Mutating a Nanobody Against a DUF7662 Domain

The nanobody covers a largely helical surface of a DUF7662 domain-containing protein from Pseudonocardiaceae, where exposed leucines lie among charged side chains. All structures and binding changes described here are computational predictions, unconfirmed by measurement.

Target sequence: MAGGKYLPLTELLMAAARRGESVVRLSFAELSALVGGLPRSAYHRRTWWGNGYLVQGKSWGDAGWRVQAVDLPGESVSFTRENPRS

Starting nanobody: QVQLQESGGGLVQPGGSLRLSCAASGTGSSLNAVGWYRQAPGKERELVASILLSGLSAYAESVEGRFTISRDNVKNTLYLQMNSLKPEDTAMYYCRDFQRDSWGQGTQVTVSS

Computed backbone of the complex, before any changes:
């Protein structure tokens, strides 16, 4: 289903997995542009980046990725493969 | 305010190629994260490919290996190179600026013998 705000991020991460990448790094500016805006909590709260069932966490978790690190002052995030398929 | 204009669609035989363009215009209209969608008759619009300002790109599984998204930041233009076209690729193709949630008018691609 292609309706969610974060679908472009999910697709980007799924494509990275198909290419065999193990780490994806994005600036907050890149991610914000990709998903139509990040909320203020993404810029100020590490917990917004939690690997869980909130809508943003599902967007990368459903693609088989998890947040590896977030750099709030540097405004960047890195993702790593959580569950290789088959 | 940004305006997006697609071009390059047309009628092509299976196995053929097309190159779509999407030109952005308007005040302050530099493209950032952008992508191509398509909509076949009776179906929902689906994301085909996306590309970030850095050049990082992603593709729907159905087109990977056949389509290539690219951008020219000087001309403020997005491209989609479509190779090995199949009848299933027949659709109206739209470009989208994700940041502004802006869409073009679409360009028709028809793959038929």
């Amino acid at each position: 289903m292609a309706g969610g705000k974060y679908l472009p991020l999910t697709e980007l991460l799924m494509a990275a997995a198909r290419r065999g990448e193990s780490v994806v790094r994005l600036s907050f500016a890149e991610l914000s542009a990709l998903v139509g805006g990040l909320p203020r909590s993404a810029y100020h709260r590490r917990t917004w980046w939690g690997n869980g069932y909130l809508v943003q966490g599902k967007s990368w978790g459903d693609a088989g990725w998890r947040v590896q690190a977030v750099d709030l002052p540097g405004e960047s995030v890195s993702f790593t493969r959580e569950n290789p398929r088959s | 305010q940004v305006q997006l204009q697609e071009s390059g669609g047309g009628l092509v035989q299976p196995g053929g190629s097309l190159r779509l363009s999407c030109a952005a215009s308007g005040t302050g209209s530099s493209l950032n994260a952008v992508g191509w969608y398509r909509q076949a008759p009776g179906k929902e619009r689906e994301l085909v490919a996306s590309i970030l300002l850095s050049g990082l790109s992603a593709y729907a599984e159905s087109v990977e290996g056949r389509f290539t998204i690219s951008r020219d930041n000087v001309k403020n233009t997005l491209y989609l190179q479509m190779n090995s076209l199949k009848p299933e690729d027949t659709a109206m193709y739209y470009c989208r600026d994700f940041q502004r949630d802006s869409w073009g008018q679409g360009t028709q691609v028809t793959v038929s013998s």

Numbering runs sequentially along each chain and follows no antibody scheme. The binder's CDR2 loop meets target Leu12, Arg18, Arg19, Glu30 and Leu34, while CDR1 and CDR3 gather around target Ala33 and Leu34. In the binder's framework, Leu47 touches target Glu11, and Glu64 forms a salt bridge with target Arg18. Each candidate is compared with the parent, the best design so far, and its mutations are kept only if it improves on that parent.

1. The first candidate combines L52V and L56R in CDR2. Binder Leu52 touches target Leu12, Glu30 and Leu34, and binder Leu56 touches Leu12. In silico, the pair should greatly raise affinity, and this candidate becomes the parent. Val52 keeps only the Leu34 contact. Arg56 lies against target Leu12 and Val24 and forms a salt bridge with Glu21, despite the like charge of target Arg19 nearby. Binder Ser54 gains a backbone hydrogen bond to Glu30, while binder Asn32 loosens from target Ala33. Arginine's long stem and charged tip plausibly suit this mixed surface, but the two mutations are not separated here.

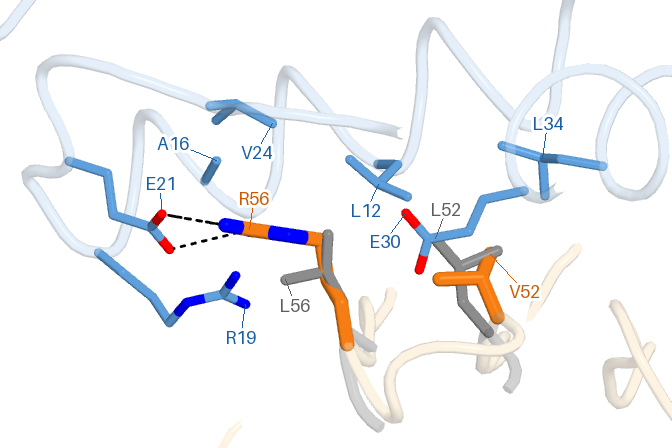
L52V and L56R near target Leu12, Glu21, Val24 and Leu34, with old side chains gray, new ones orange and target residues blue. The close-ups each come from a single predicted structure, whose polar contacts are dashed; the description keeps to bonds found in a majority of the models.

2. L53R and S54R replace two CDR2 residues facing target Glu30, which Leu53 touches and Ser54 hydrogen-bonds. For the complex, the prediction is a strongly affinity-reducing change. The binder can no longer be placed reliably. Although arginine complements glutamate in charge, two bulky side chains may not fit where serine makes a short polar contact.

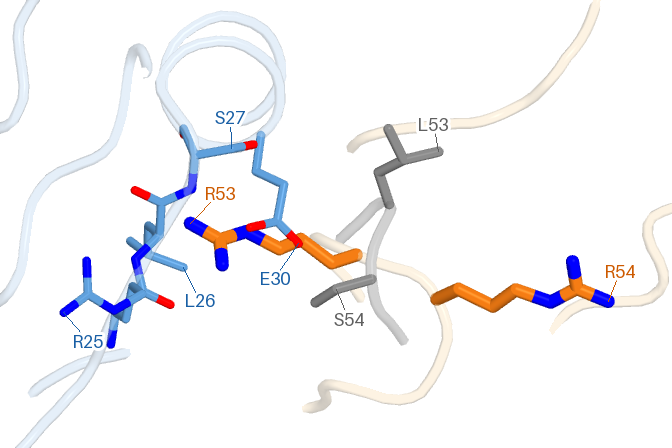
L53R and S54R laid onto the parent's pose, near target Arg25, Leu26, Ser27 and Glu30.

3. V52P and S57G alter binder Val52, which touches target Leu34, and Ser57, which makes a backbone hydrogen bond with target Arg19. The predicted effect on binding is highly detrimental, and no dependable complex emerges. Proline restricts the backbone and glycine loosens it, so either could disturb the shape of CDR2.

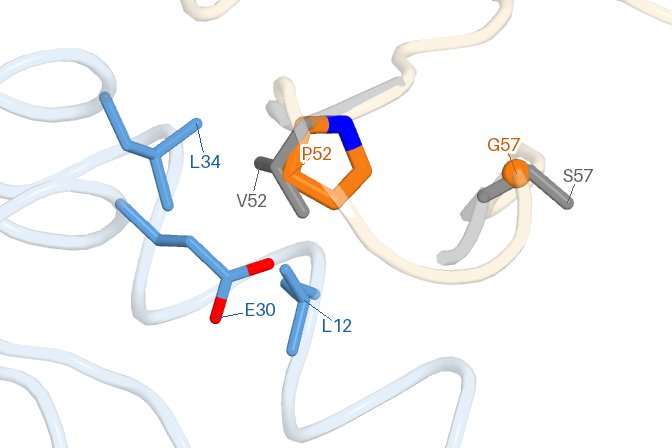
V52P and S57G laid onto the parent's pose, near target Leu12, Glu30 and Leu34.

4. A58Y and F98N change binder Ala58, which rests on target Leu12, and Phe98, which covers target Pro8 and Leu34. Adding them is expected to make binding much weaker. Tyr58 reaches Leu12, Ala15 and Ala16, while Asn98 hydrogen-bonds to the Leu34 backbone. Binder Ala33 and Val52 lose their contacts, as binder Val34 moves against target Ala33 and Leu34 and binder Leu53 meets target Ala29. The interface seems to shift, whether from added bulk at 58, the lost ring at 98, or both.

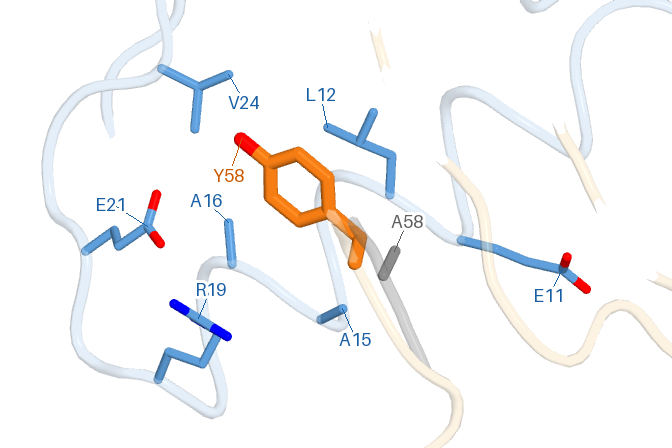
A58Y near target Leu12, Ala15 and Ala16.

5. R56M and A58K replace two binder residues that touch target Leu12, with Arg56 also reaching Val24 and Glu21. The computed call is that binding is sharply down, and the binder's position becomes uncertain. Methionine gives up the salt bridge, and lysine may force a long, charged side chain into a tight nonpolar site.

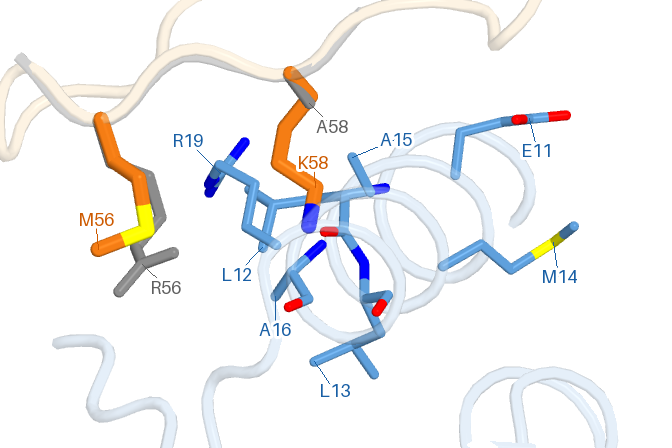
R56M and A58K laid onto the parent's pose, near target Leu12, Ala15, Ala16 and Arg19.

6. V52K and S57W act on the binder's side-chain contact with target Leu34 and its backbone bond with target Arg19, respectively. Predicted binding worsens greatly, with no trustworthy arrangement of the two chains. Burying lysine beside leucines is probably costly, and tryptophan may also crowd the interface.

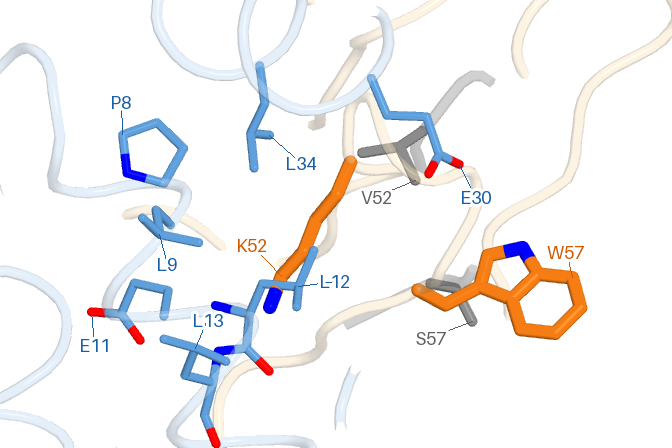
V52K and S57W laid onto the parent's pose, near target Pro8, Leu12, Glu30 and Leu34.

7. N32S and F98S shorten binder Asn32, which only grazes target Ala33, and Phe98, which lies against target Pro8 and Leu34. In silico, the pair should lower affinity substantially. Ser32 remains marginal, Ser98 merely brushes Leu34 and Gly36, and binder Gln99 loses its backbone hydrogen bond with target Ala33. Together with candidate 4, this suggests that 98 needs a large nonpolar group, although neither candidate changes it alone.

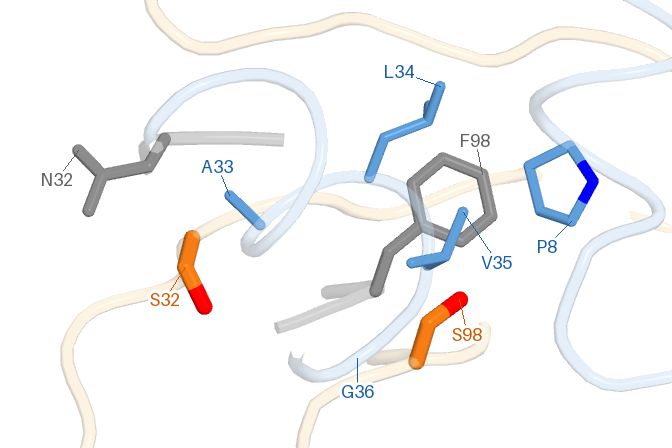
N32S and F98S near target Pro8, Ala33, Leu34 and Gly36.

8. Q99H changes a CDR3 residue that touches target Ala33 and shares a backbone-to-backbone hydrogen bond with it. The variant is predicted to be affinity-reducing. His99 retains both interactions, and binder Asn32 settles against target Ala33, so the contacts do not explain the loss.

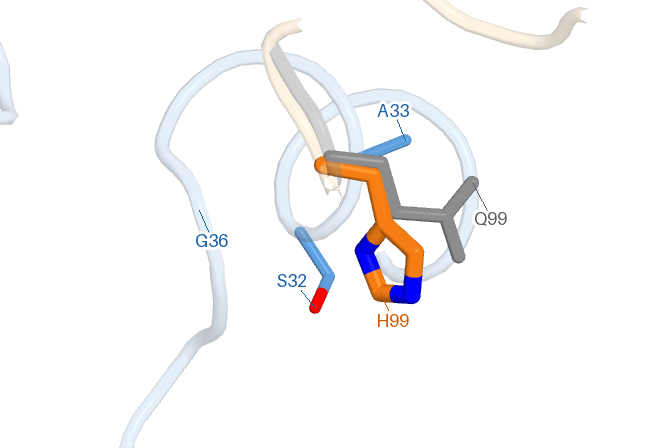
Q99H near target Ser32, Ala33 and Gly36.

9. Y59L replaces binder Tyr59, whose link to the target is a backbone hydrogen bond with Arg18. The modelled effect on binding is favorable, and Leu59 joins the parent. The hydrogen bond persists, and binder Asn32 regains contact with target Ala33. Since the leucine side chain makes no new target contact, the benefit may be indirect, perhaps through how CDR2 sits.

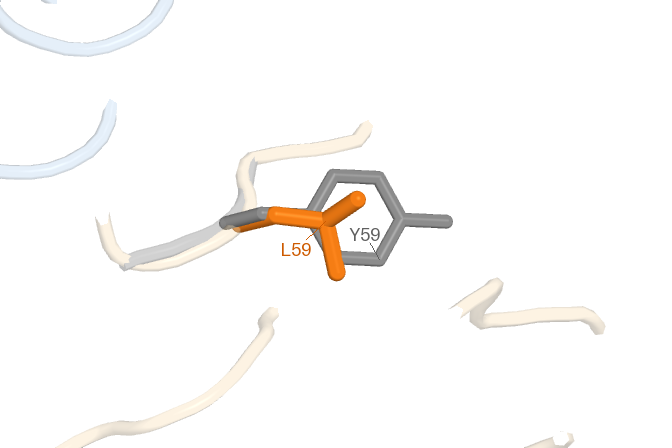
Y59L, with no target residue close enough to be drawn.

10. A33M enlarges the binder's Ala33, in CDR1, which nestles against the target's Ala33 and Leu34. Adding it should, by prediction, make binding far weaker, and no well-defined complex remains. Methionine is nonpolar like its surroundings, so size is the likely problem.

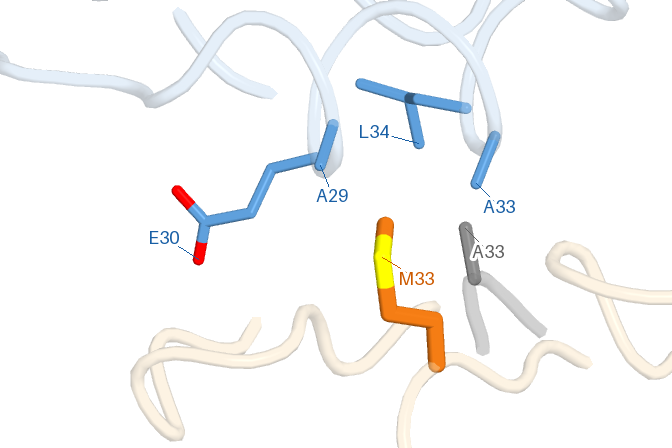
A33M near target Ala29, Glu30, Ala33 and Leu34.

11. S54P replaces binder Ser54, which hydrogen-bonds to target Glu30 through both side chain and backbone. Here the prediction is that binding is steeply down, with the binding geometry unresolved. Proline has neither a hydroxyl nor a backbone NH to offer the carboxylate, and it may also distort the loop.

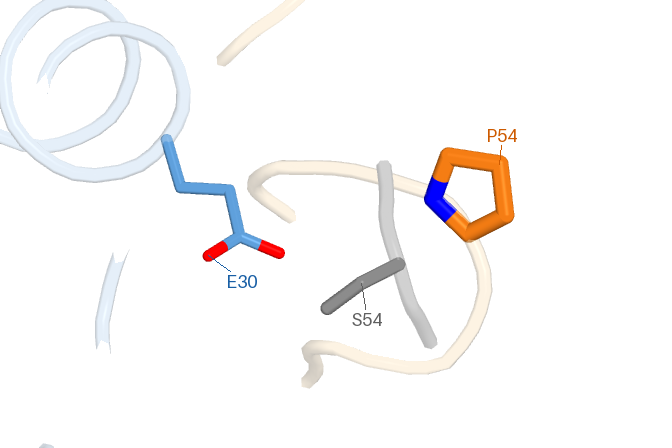
S54P beside target Glu30.

12. R56V replaces binder Arg56, which touches target Leu12 and Val24 and pairs with Glu21. Predicted binding holds about level, so the parent keeps arginine. Val56 touches target Leu12 and Leu26. Binder Val52 moves from Leu34 to Leu26, binder Asn32 moves from Ala33 to Ala29, and binder Leu53 meets Glu30. The salt bridge thus appears dispensable, perhaps because nonpolar contact compensates.

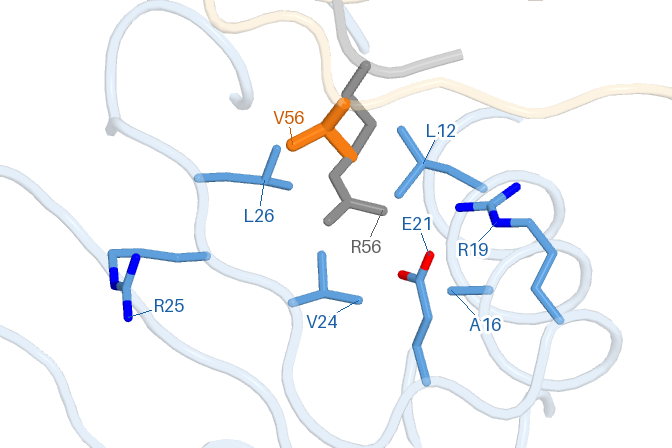
R56V near target Leu12, Glu21, Val24 and Leu26.

13. V52L restores the binder's original leucine in place of a valine that now touches target Glu30 and Leu34. In silico, it should raise affinity, and the candidate becomes the parent. Leu52 keeps both contacts and reaches target Leu12 again, although binder Ser54 loses its backbone bond to Glu30. The extra carbon probably fills the space between the target's leucines better. This also suggests that the gain in candidate 1 came from L56R.

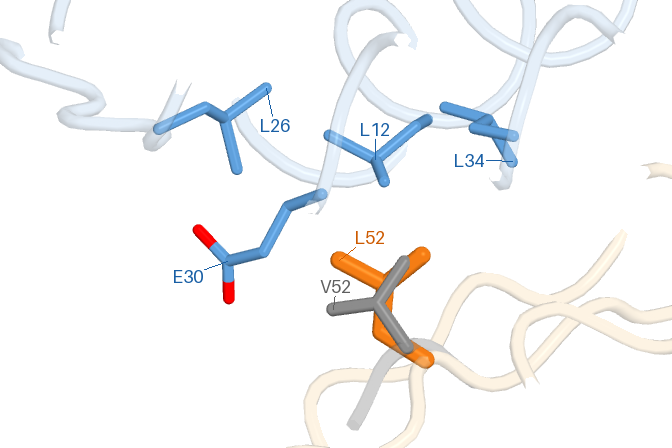
V52L near target Leu12, Leu26, Glu30 and Leu34.

14. A33K and L59R put positive charges at binder Ala33, which touches target Ala33 and Leu34, and at binder Leu59, whose backbone bonds to target Arg18. The double variant is modelled as severely affinity-reducing and lacks a reliable placement. Lysine probably overfills position 33, as methionine seems to, and Arg59 might also repel Arg18.

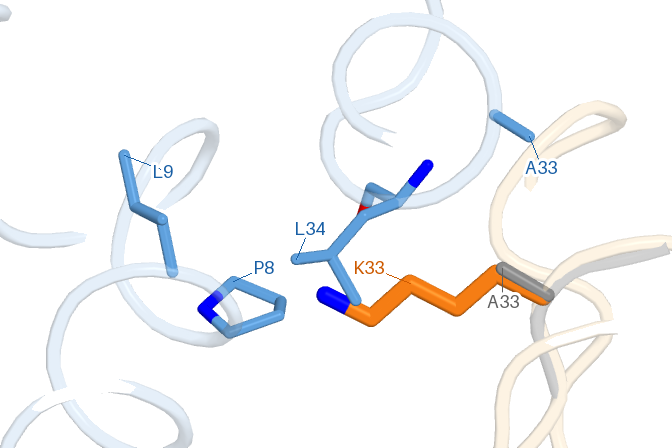
A33K laid onto the parent's pose, near target Pro8, Leu9, Ala33 and Leu34.

15. N32V and L52K change binder Asn32, against target Ala33, and Leu52, against target Leu12, Glu30 and Leu34. The computed effect on binding is very detrimental, and how the chains meet is left unclear. As in candidate 6, lysine may be ill suited to the leucine patch even with Glu30 nearby, though the accompanying mutation could contribute.

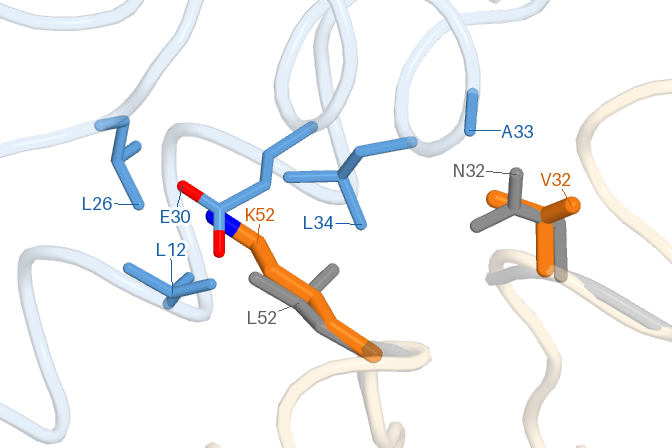
N32V and L52K laid onto the parent's pose, near target Leu12, Glu30, Ala33 and Leu34.

16. L52Y puts an aromatic ring in place of binder Leu52, among target Leu12, Glu30 and Leu34. Adding it is predicted to make binding much weaker, with no convincing fit to the target. A site that accepts valine and prefers leucine is probably too confined for tyrosine.

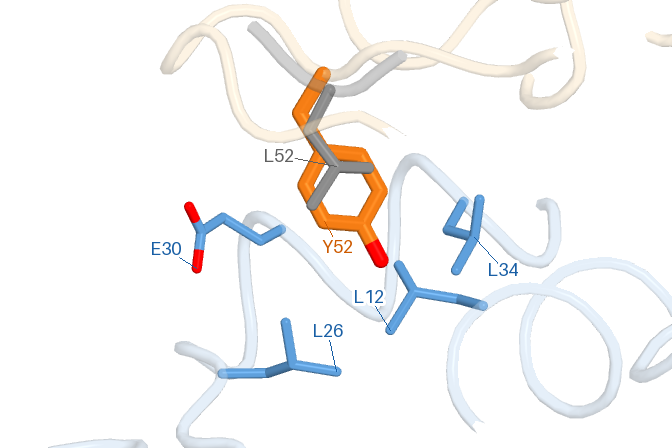
L52Y near target Leu12, Leu26, Glu30 and Leu34.

17. L59V shortens binder Leu59, whose backbone bonds to target Arg18. The computed call is that binding is essentially flat, and the parent retains leucine. Val59 keeps the hydrogen bond, and either branched aliphatic side chain appears to serve.

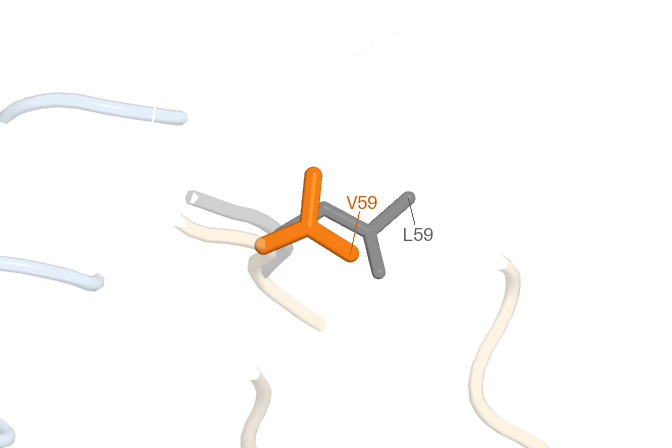
L59V, with no target residue near enough to be shown.

18. L59F places a ring at the same binder position, where leucine makes the backbone bond with target Arg18. Modelled binding worsens. The bond survives, but binder Glu64 no longer rests closely against Arg18. Both phenylalanine and tyrosine trail leucine, suggesting that aromatic bulk here unsettles the neighboring residues.

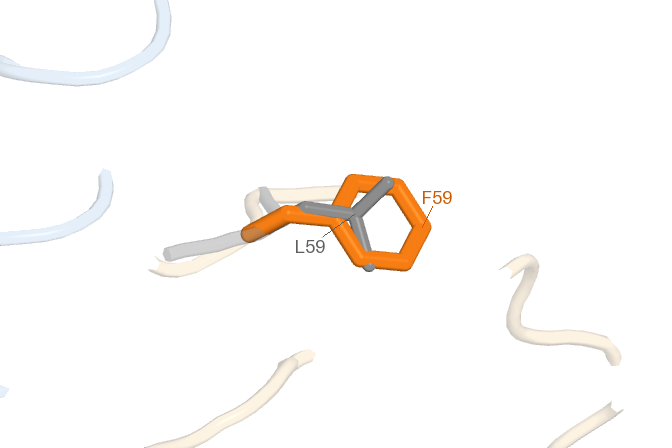
L59F, with no target residue within drawing distance.

The best design overall is candidate 13, which differs from the start by L56R and Y59L. It has a confidently modelled interface and is predicted to bind far better than the starting nanobody.

Final nanobody: QVQLQESGGGLVQPGGSLRLSCAASGTGSSLNAVGWYRQAPGKERELVASILLSGRSALAESVEGRFTISRDNVKNTLYLQMNSLKPEDTAMYYCRDFQRDSWGQGTQVTVSS

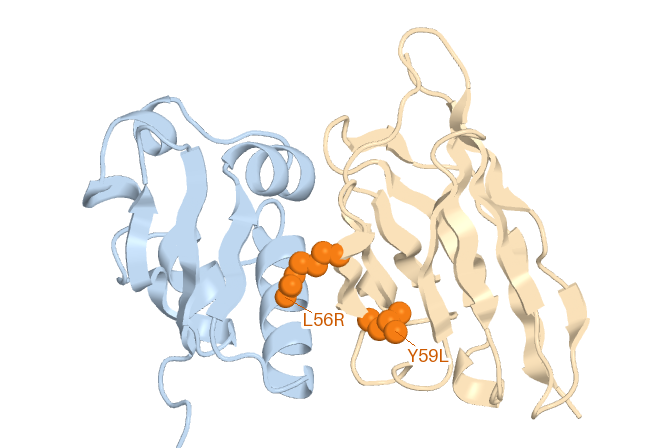
The final complex, with the target pale blue, the binder pale orange and the side chains changed by L56R and Y59L as orange spheres.

Against this target, the predictions favor closely fitted nonpolar side chains over Pro8, Leu12 and Leu34. Binder position 52 does best with leucine, and 33 with a small alanine. Ala58 and Phe98 also appear worth keeping, although they are changed only in pairs. Arginine and valine serve about equally at 56, both touching target Leu12, and 59 prefers leucine or valine to an aromatic ring.

Around this core, the favored design keeps binder Ser54 bonded to target Glu30, Glu64 paired with target Arg18, and glutamine rather than histidine at 99. Backbone hydrogen bonds tie binder positions 57, 59 and 99 to target Arg19, Arg18 and Ala33, respectively. The predictions disfavor long side chains at 33, tyrosine at 52 and proline at 54. With less certainty, since the evidence comes from paired mutations, they also disfavor lysine against the leucine patch, arginines crowded beside Glu30, and small polar residues at 98.